The target is a GAF domain-containing protein from Burkholderia: MRAGRFTDTHTAAYVAAHPHRDEVEILRAMVERTIVACAVASFLGAGHVVRLHDGQRWATPLTSRLDVIMAPLMATGEETLYVRSRDGEGCVGAIRFIYGDRGWNVLGEYDDELTPLLAGALALAASLRQLMSAYFS

The starting antibody Fv, numbered sequentially along each chain, is: VH: QVQLVQSGAEVKKPGASVKVSCKASGYNFTKSTMNWVRQAPGQGLEWMGEIYVQFGNIYYDEKFQGRVTMTRDTSISTAYMELSRLRSDDTAVYYCARPTEENLSSLDYWGQGTTVTVSS VL: DIQMTQSPSFLSASVGDRVTITCRASQSVSNYLAWYQQKPEKAPKRLIYKASTLQSGVPSRFSGSGSGTEFTLTISSLQPEDFATYYCQQGSDGIFTFGQGTKLEIK

A model of the two together, with the target as the first chain:
């Protein structure tokens, strides 16, 4: 599996900003970012807007742009993505991200309302779990 | 019907802490935020912060960062605001308030307020 | 941070008058603006949200207008129960910021 299949421009910037990480940590981060990007793209594709919270403050405004979310992603270990209706007023749900664990389990606790929109990202996570298990075995 | 019922008035000395409760009923407590707003005597409204009840994420106003703690107990549908290292200018009425699920940018339902008096 | 400034801070008017209260934001808040009425020793009551949407149960003499940085609350014909303090509030950036308030008194 090529690492580039799971990268965006902000993932490349993340790797460049962390030059002392070993290859396993970089692979895990790339897997985590790829799964998150898939989830966010699904929310945006449904016509929703999103906003990232870093555990202390809003890391982004409400946005319909994937790159706005991916740029600050993984700046902290306490990130939650909030999903709002198109006008930004309706609550759709929220999802917590888990970093620095197995990689494929980055989609943490989330509101049940998000389940239909997460199907693609969960399927991707299952595929990457299989690939990562083979890599580390 | 939505109700927010707050704990009773408190008198505190400078340097102490106060913990105000807000019991919610008439809606799904976990699917909303709870906000805390205070009002000093003769003064305007001042937003202190909010808690997203489901996940416990907090967002404090910068002015209160380091002195305020917002928590909740979902088993009794109750939110809490604790303010530490009290000083006389913390004397105010403290309100809990929440938005509706359709309008998250404003506060539709308010508690009755809790008067906190800080006197030396 | 976004700053909200109301004008006037104090207004004296008679029953039947038309009054206008203005709220200015230091940067655009789009239509994420609400108006509240507060009577002494009572919690605030939301009158208007999304800049111009009237809260259910609020009399039609209240109206809101504006977007971006400048907003107006209008009471078309004052009634005795309208003498109160009025606050604007923005909610565009995940925090809530109130104006300093406008006290409306009977002349």
């Amino acid at each position: 599996m090529r690492a580039g299949r799971f990268t965006d421009t902000h993932t490349a910037a993340y790797v460049a900003a962390h030059p002392h990480r070993d290859e396993v940590e970089i692979l895990r981060a790339m897997v985590e970012r790829t799964i998150v990007a898939c989830a966010v793209a699904s929310f945006l594709g449904a016509g929703h807007v999103v906003r990232l919270h870093d555990g202390q403050r809003w890391a982004t405004p409400l946005t319909s742009r994937l790159d706005v979310i991916m740029a600050p992603l993984m700046a902290t270990g306490e990130e939650t993505l909030y999903v709002r209706s198109r006008d930004g007023e309706g609550c759709v749900g929220a999802i917590r991200f888990i970093y620095g664990d197995r990689g494929w389990n980055v989609l943490g606790e989330y509101d049940d309302e998000l389940t239909p929109l997460l199907a693609g990202a969960l399927a991707l996570a299952a595929s990457l779990r299989q690939l990562m298990s083979a890599y580390f075995s | 019907q939505v109700q927010l019922v707050q704990s009773g008035a408190e008198v505190k000395k400078p340097g102490a802490s106060v913990k105000v409760s807000c019991k919610a009923s008439g809606y799904n407590f976990t699917k909303s935020t709870m906000n805390w707003v205070r009002q000093a005597p003769g003064q305007g409204l001042e937003w202190m912060g909010e808690i997203y009840v489901q996940f416990g994420n907090i967002y404090y106003d910068e002015k209160f960062q380091g002195r305020v703690t917002m928590t909740r107990d979902t088993s009794i549908s109750t939110a809490y605001m604790e303010l530490s290292r009290l000083r006389s200018d913390d004397t105010a009425v403290y309100y809990c308030a929440r938005p509706t699920e359709e309008n998250l940018s404003s506060l539709d339902y308010w508690g009755q307020g809790t008067t906190v008096t800080v006197s030396s | 941070d976004i700053q909200m400034t109301q004008s006037p801070s104090f207004l004296s008017a008679s029953v039947g008058d038309r009054v206008t209260i203005t709220c200015r934001a230091s940067q655009s808040v789009s239509n994420y603006l609400a108006w509240y009425q507060q009577k002494p020793e009572k919690a605030p009551k939301r009158l208007i949200y999304k800049a111009s949407t009237l809260q259910s149960g609020v009399p039609s003499r209240f109206s809101g207008s504006g977007s971006g940085t400048e907003f107006t609350l209008t009471i078309s014909s004052l009634q005795p129960e309208d003498f109160a303090t009025y606050y604007c509030q923005q909610g565009s950036d995940g925090i809530f910021t109130f104006g300093q308030g406008t006290k409306l008194e009977i002349k």

All structures and effects on binding here are computed, so treat them as plausible predictions rather than measurements.

## Variant 1: heavy-chain p.Phe55Tyr + p.Tyr59Gly

In CDR-H2, Phe55 lies against target Ala94, Arg96 and Glu109, with its backbone hydrogen-bonded to Arg96, while Tyr59 rests on target Trp58. With both substituted, computed binding goes down, and the starting design remains the current lead.

The variant cannot be placed reliably on the target. Glycine removes the ring that covered Trp58, and tyrosine adds a hydroxyl that may fit poorly, so either substitution could be responsible.

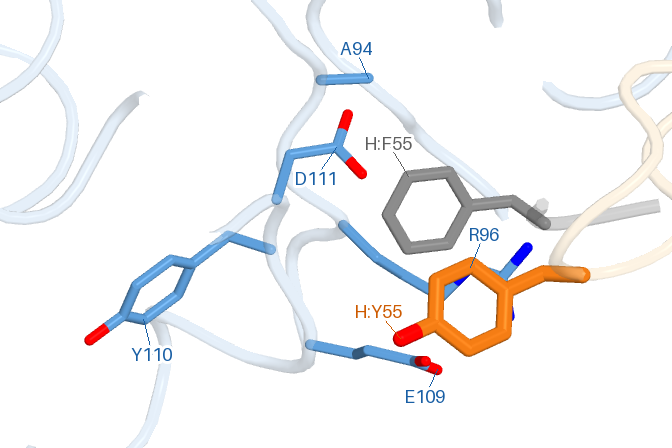
Heavy-chain p.Phe55Tyr is overlaid on the earlier pose, with the old side chain gray, the new one orange, and target residues including Ala94, Arg96 and Glu109 blue. Each close-up shows one of several predicted models, with close polar atoms joined by dashes; the description keeps to bonds found in a majority of the models.

## Variant 2: heavy-chain p.Glu101Leu

Glu101 in CDR-H3 shares a backbone-to-backbone hydrogen bond with target Cys91. Leucine here is predicted to be harmful and is not kept.

No dependable pose emerges, and the old contact does not explain the loss, since leucine offers the same backbone groups. Perhaps glutamate helps the loop hold its shape.

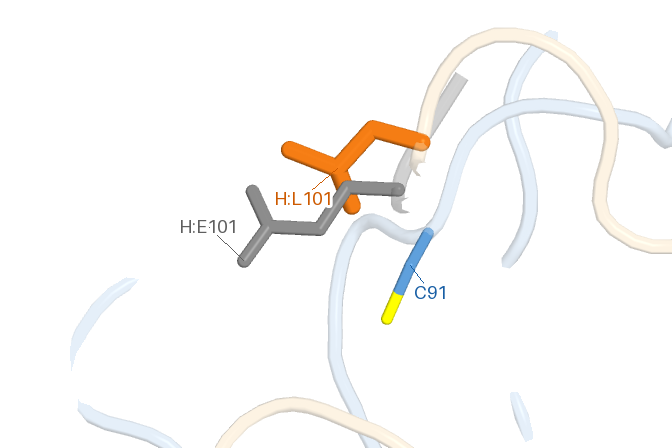
Heavy-chain p.Glu101Leu is laid onto the earlier pose beside target Cys91.

## Variant 3: light-chain p.Gly94Asn

Gly94 in CDR-L3 only grazes target Arg51 and Trp58. Computed binding goes up sharply with asparagine, and this variant becomes the current lead.

Asn94 hydrogen-bonds to target Arg51, and elsewhere heavy-chain Asn57 gains packing against target Tyr82. The amide probably spans a gap that glycine left open, giving the arginine a hydrogen-bond acceptor and helping the neighbouring loops settle.

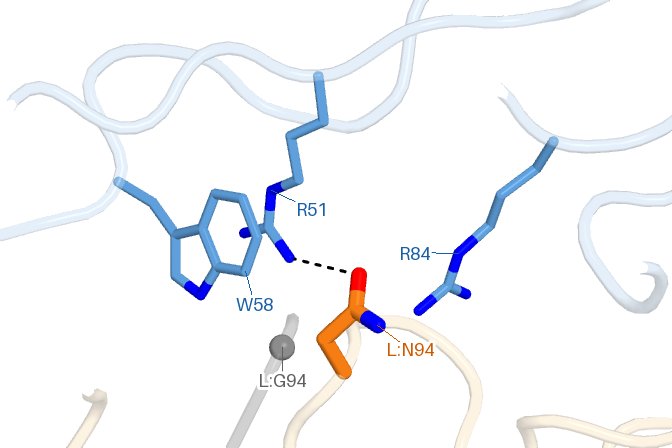
Light-chain p.Gly94Asn is shown with target Arg51, Trp58 and Arg84.

## Variant 4: heavy-chain p.Glu50Arg + p.Phe55Gln

Both positions are in CDR-H2. Glu50 has no consistent contact with the target, whereas Phe55 now touches target Thr80, Ala94, Arg96 and Glu109. The pair is expected to hurt badly, so the current lead stands.

The antibody adopts a different pose, with Gln55 against target Gly77 and hydrogen-bonded to the backbone of target Tyr99. Arg50 finds no lasting partner. Losing the aromatic ring may remove an anchor, but the charge reversal could also disturb the antibody's own loops.

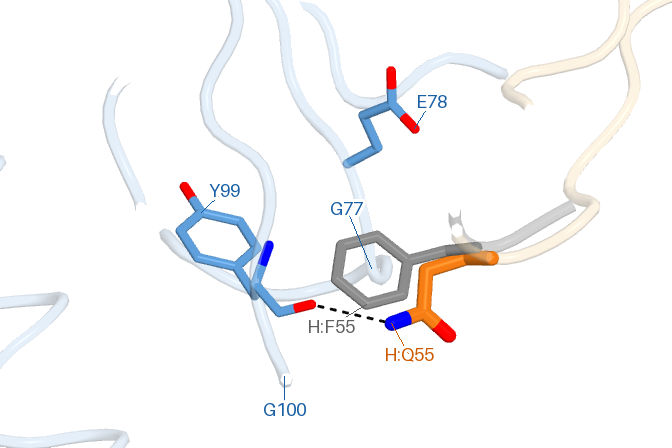
Heavy-chain p.Phe55Gln appears near target Gly77 and Tyr99, with the old binder laid onto the new pose.

## Variant 5: heavy-chain p.Leu104Asp

Leu104 in CDR-H3 nestles against target Arg84, Glu89 and Cys91, and its backbone hydrogen-bonds to Glu89. Aspartate sends computed binding far down and is discarded.

The resulting pose is uncertain. Although pairing with Arg84 might look attractive, aspartate gives up nonpolar surface and brings a negative charge close to Glu89, which likely costs more than it returns.

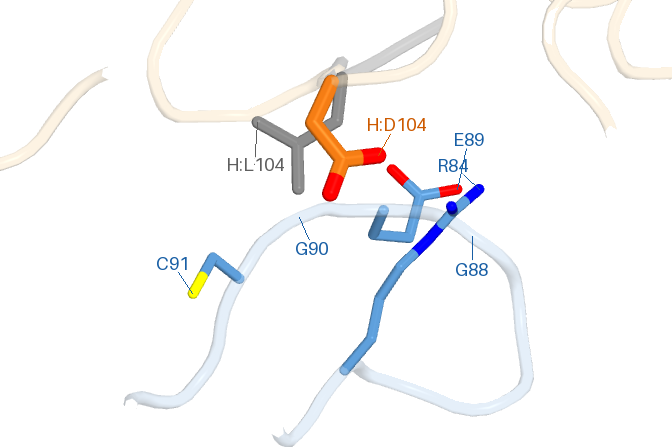
Heavy-chain p.Leu104Asp is drawn with target Arg84, Glu89 and Cys91.

## Variant 6: light-chain p.Lys50Asp

Lys50 in CDR-L2 leans on target Glu89, and in the starting design it also formed a salt bridge with target Asp87. Reversing its charge is predicted to be very harmful, so lysine stays.

There is no trustworthy pose to inspect. The simplest inference is that this acidic target loop welcomes a positive neighbour and repels another carboxylate.

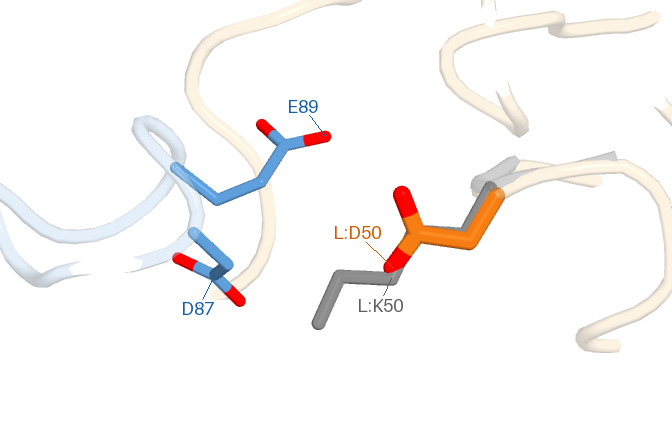
Light-chain p.Lys50Asp is superimposed on the earlier pose near target Asp87 and Glu89.

## Variant 7: heavy-chain p.Ser105Tyr

Ser105 in CDR-H3 hydrogen-bonds to target Glu89 through both its backbone and its hydroxyl. With tyrosine, computed binding goes down steeply, and the current lead is unchanged.

The new contacts cannot be assigned with confidence. Tyrosine also has a hydroxyl, but carries it at the far end of a large ring, which probably overshoots Glu89 and crowds the loop.

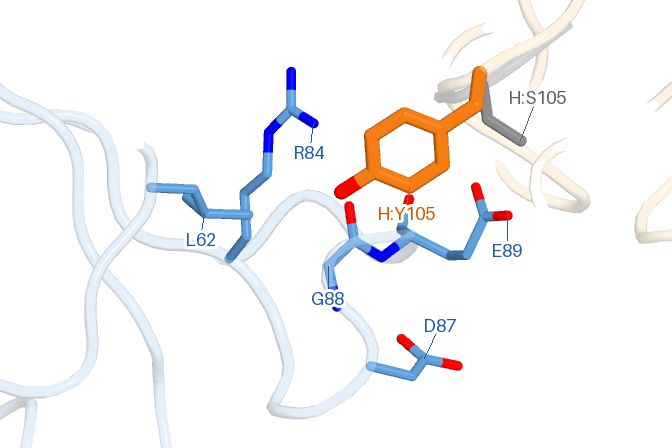
Heavy-chain p.Ser105Tyr is overlaid on the earlier pose among target Arg84, Asp87 and Glu89.

## Variant 8: heavy-chain p.Gln54Arg

Gln54 in CDR-H2 makes a hydrogen bond to target Asp111. Arginine is expected to help, and it joins light-chain Asn94 in the current lead.

Arg54 lies against target Glu109 and Asp111, forms salt bridges with them, and hydrogen-bonds to the backbone of target Tyr110. Its long, positively charged side chain appears to suit this acidic patch better than a neutral amide does.

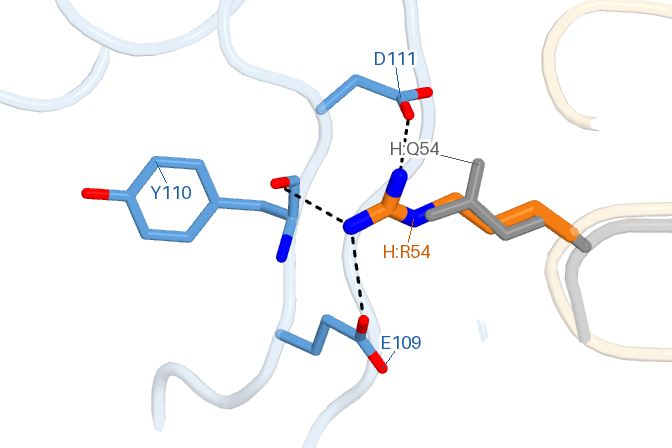
Heavy-chain p.Gln54Arg is shown beside target Glu109, Tyr110 and Asp111.

## Variant 9: heavy-chain p.Asn103Ser

Asn103 is another CDR-H3 residue hydrogen-bonded to target Glu89. Shortening it to serine is predicted to be harmful, so asparagine is retained.

Ser103 still bonds to Glu89, which leaves the contacts with no clear explanation. The longer amide may simply reach the carboxylate at a better angle.

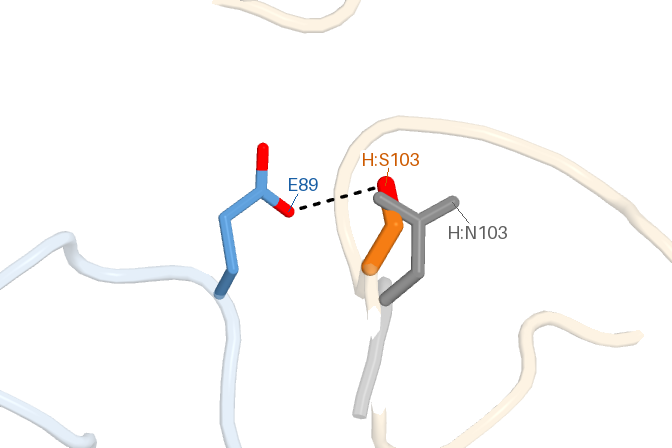
Heavy-chain p.Asn103Ser is drawn next to target Glu89.

## Variant 10: heavy-chain p.Asn57Val + light-chain p.Asp93Gln

Heavy-chain Asn57 in CDR-H2 hydrogen-bonds to target His53, Thr80 and Tyr82, and sits against His53 and Tyr82. Light-chain Asp93 in CDR-L3 only brushes target Arg51. Together the substitutions are expected to hurt greatly, and neither is carried forward.

Val57 keeps the packing but loses the hydrogen bonds, and the backbone of heavy-chain Ile58 lets go of target His53. Gln93 remains at the fringe of Arg51. The lost polar network is the likelier cause, although neither substitution is tested alone.

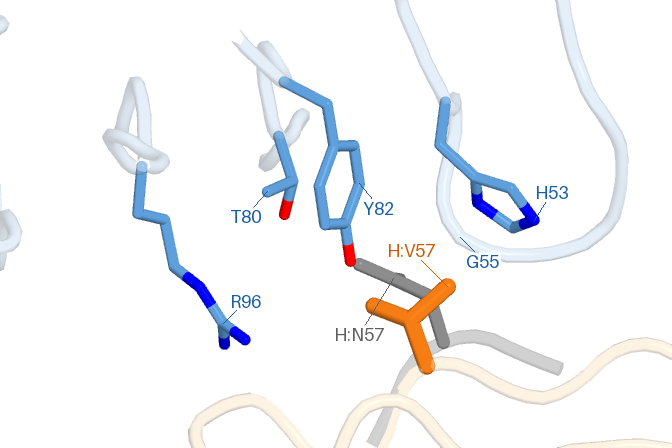
Heavy-chain p.Asn57Val appears with target His53, Thr80 and Tyr82.

## Variant 11: heavy-chain p.Leu104Asp

With heavy-chain Arg54 now present, Leu104 still contacts target Arg84, Glu89 and Cys91. Computed binding again goes far down with aspartate, and leucine stays.

The variant has no well-defined placement. The salt bridges gained in CDR-H2 apparently cannot make up for an acid at this CDR-H3 position.

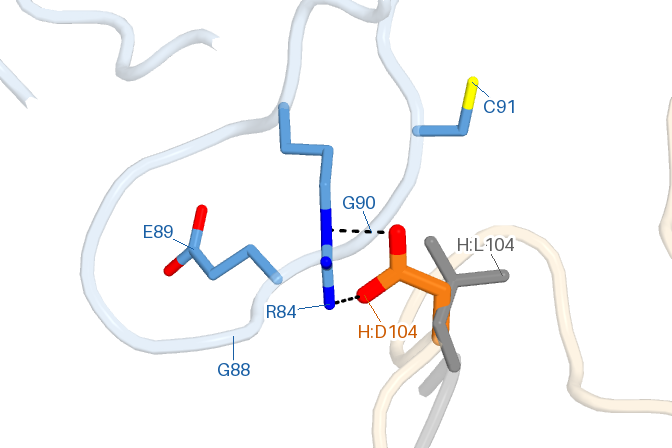
Target Arg84, Glu89 and Cys91 are shown around heavy-chain p.Leu104Asp.

## Variant 12: heavy-chain p.Thr33Ile + p.Ser105Thr

Thr33 in CDR-H1 makes no persistent target contact, while Ser105 holds target Glu89 by backbone and side chain. This pair is predicted to be helpful, and both substitutions enter the current lead.

Ile33 likewise has no regular partner on the target. Thr105 keeps the side-chain hydrogen bond to Glu89 and adds packing there, though the backbones of heavy-chain residues 104 and 105 no longer bond to that carboxylate. Elsewhere, heavy-chain Lys31, Phe55 and Leu104 gain packing with target Glu113, Ile95 and Gly90, respectively.

Threonine may fill a little space while keeping its hydroxyl within reach, or isoleucine may steady the loops from within. The credit cannot be divided between them.

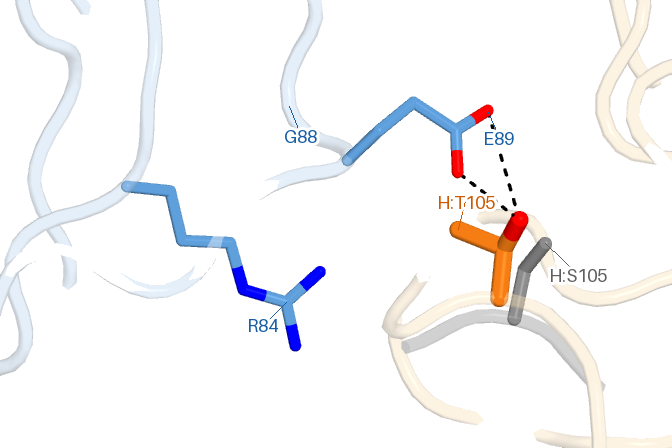
Heavy-chain p.Ser105Thr is drawn with target Arg84, Gly88 and Glu89.

## Variant 13: light-chain p.Tyr32Arg

Tyr32 in CDR-L1 hydrogen-bonds to the backbone of target Asp87 and rests against target Glu89. Arginine is predicted to be harmless, with computed binding about unchanged, and the current lead keeps tyrosine.

Arg32 preserves the bond to Asp87 and trades the packing on Glu89 for a salt bridge. The charge pairing presumably just offsets the loss of the ring and the cost of shedding water.

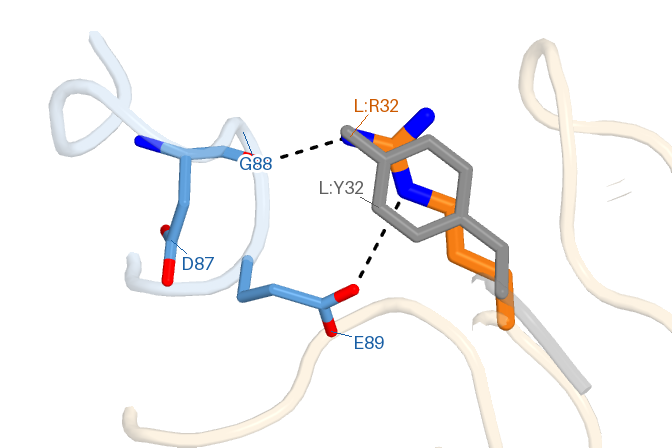
Light-chain p.Tyr32Arg is shown beside target Asp87, Gly88 and Glu89.

## Variant 14: heavy-chain p.Leu104Asp

Leu104 now touches target Gly90 as well as Arg84, Glu89 and Cys91, and retains its backbone-to-backbone bond with Glu89. Aspartate is once more expected to hurt severely and is dropped.

The pose is again unresolved. The same result in different backgrounds suggests a local cause, most likely lost hydrophobic contact combined with repulsion from Glu89.

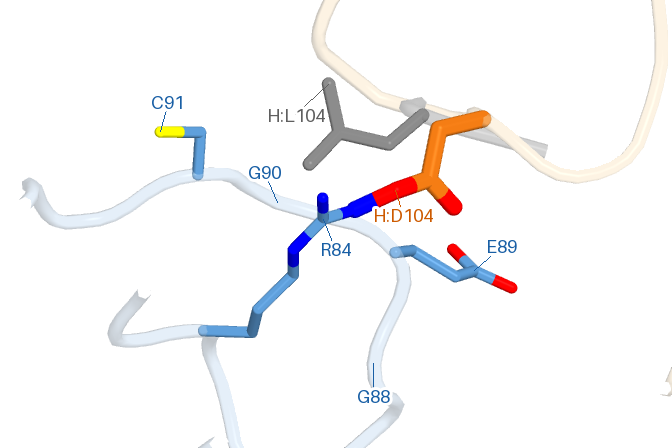
Heavy-chain p.Leu104Asp appears with target Arg84, Glu89, Gly90 and Cys91.

## Variant 15: heavy-chain p.Phe55Tyr + light-chain p.Asn94Phe

Heavy-chain Phe55 sits among target Thr80, Ala94, Ile95, Arg96 and Glu109. Light-chain Asn94 hydrogen-bonds to target Arg51 and lies against it and Trp58. Computed binding goes down by a wide margin, leaving the current lead in place.

No convincing pose is found. The Phe94 side chain cannot hydrogen-bond to Arg51 and may be too bulky, while the Tyr55 hydroxyl may crowd a snug site. Tyr55 appears only alongside other substitutions, so its own effect remains uncertain.

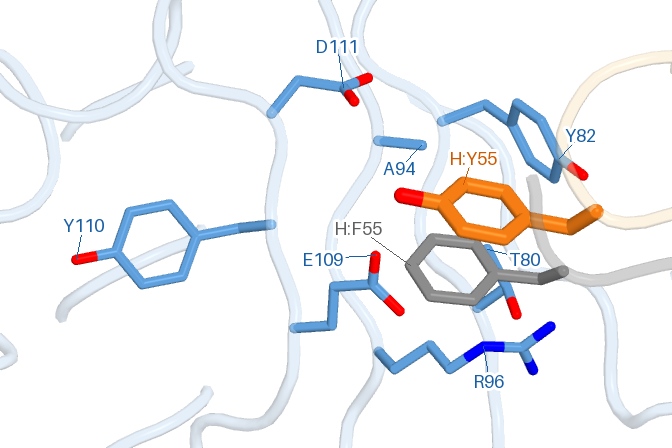
Heavy-chain p.Phe55Tyr is drawn among target Thr80, Ala94, Arg96 and Glu109.

## The best design and what the target favors

The best design comes from variant 12 and carries heavy-chain p.Thr33Ile + p.Gln54Arg + p.Ser105Thr with light-chain p.Gly94Asn. Its computed binding is far above that of the start, and its interface is confidently predicted.

Its sequence is: VH: QVQLVQSGAEVKKPGASVKVSCKASGYNFTKSIMNWVRQAPGQGLEWMGEIYVRFGNIYYDEKFQGRVTMTRDTSISTAYMELSRLRSDDTAVYYCARPTEENLTSLDYWGQGTTVTVSS VL: DIQMTQSPSFLSASVGDRVTITCRASQSVSNYLAWYQQKPEKAPKRLIYKASTLQSGVPSRFSGSGSGTEFTLTISSLQPEDFATYYCQQGSDNIFTFGQGTKLEIK

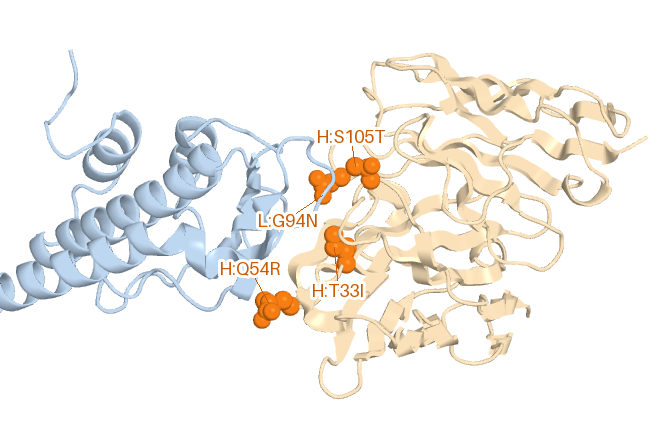
The whole final complex shows the target in pale blue and the binder in pale orange, with side chains that differ from the start as orange spheres.

The predictions favor a binder that surrounds target Glu89 with hydrogen-bond donors and nonpolar contact. That means an amide at heavy-chain 103, leucine at 104 and a small hydroxyl-bearing residue at 105, supported by lysine at light-chain 50 and either tyrosine or arginine at light-chain 32. Heavy-chain Glu101 is preferred over leucine, even though its contact is through the backbone.

Across the neighbouring surface, the favored design has phenylalanine at heavy-chain 55 over target Ala94 to Arg96, and asparagine at heavy-chain 57 bonding to target His53, Thr80 and Tyr82. Heavy-chain Tyr52 and Tyr59 cover target Trp58. Positive side chains meet the acids, with heavy-chain Arg54 at target Glu109 and Asp111, and heavy-chain Lys31 at target Glu113. Target Arg51 takes a hydrogen bond from light-chain Asn94 and a salt bridge from light-chain Asp93.

The predictions argue most clearly against acids at heavy-chain 104 or light-chain 50, and against a bulky ring at heavy-chain 105. Replacing heavy-chain Phe55, Asn57 or Tyr59, or putting phenylalanine at light-chain 94, also looks risky, though that evidence comes only from paired substitutions.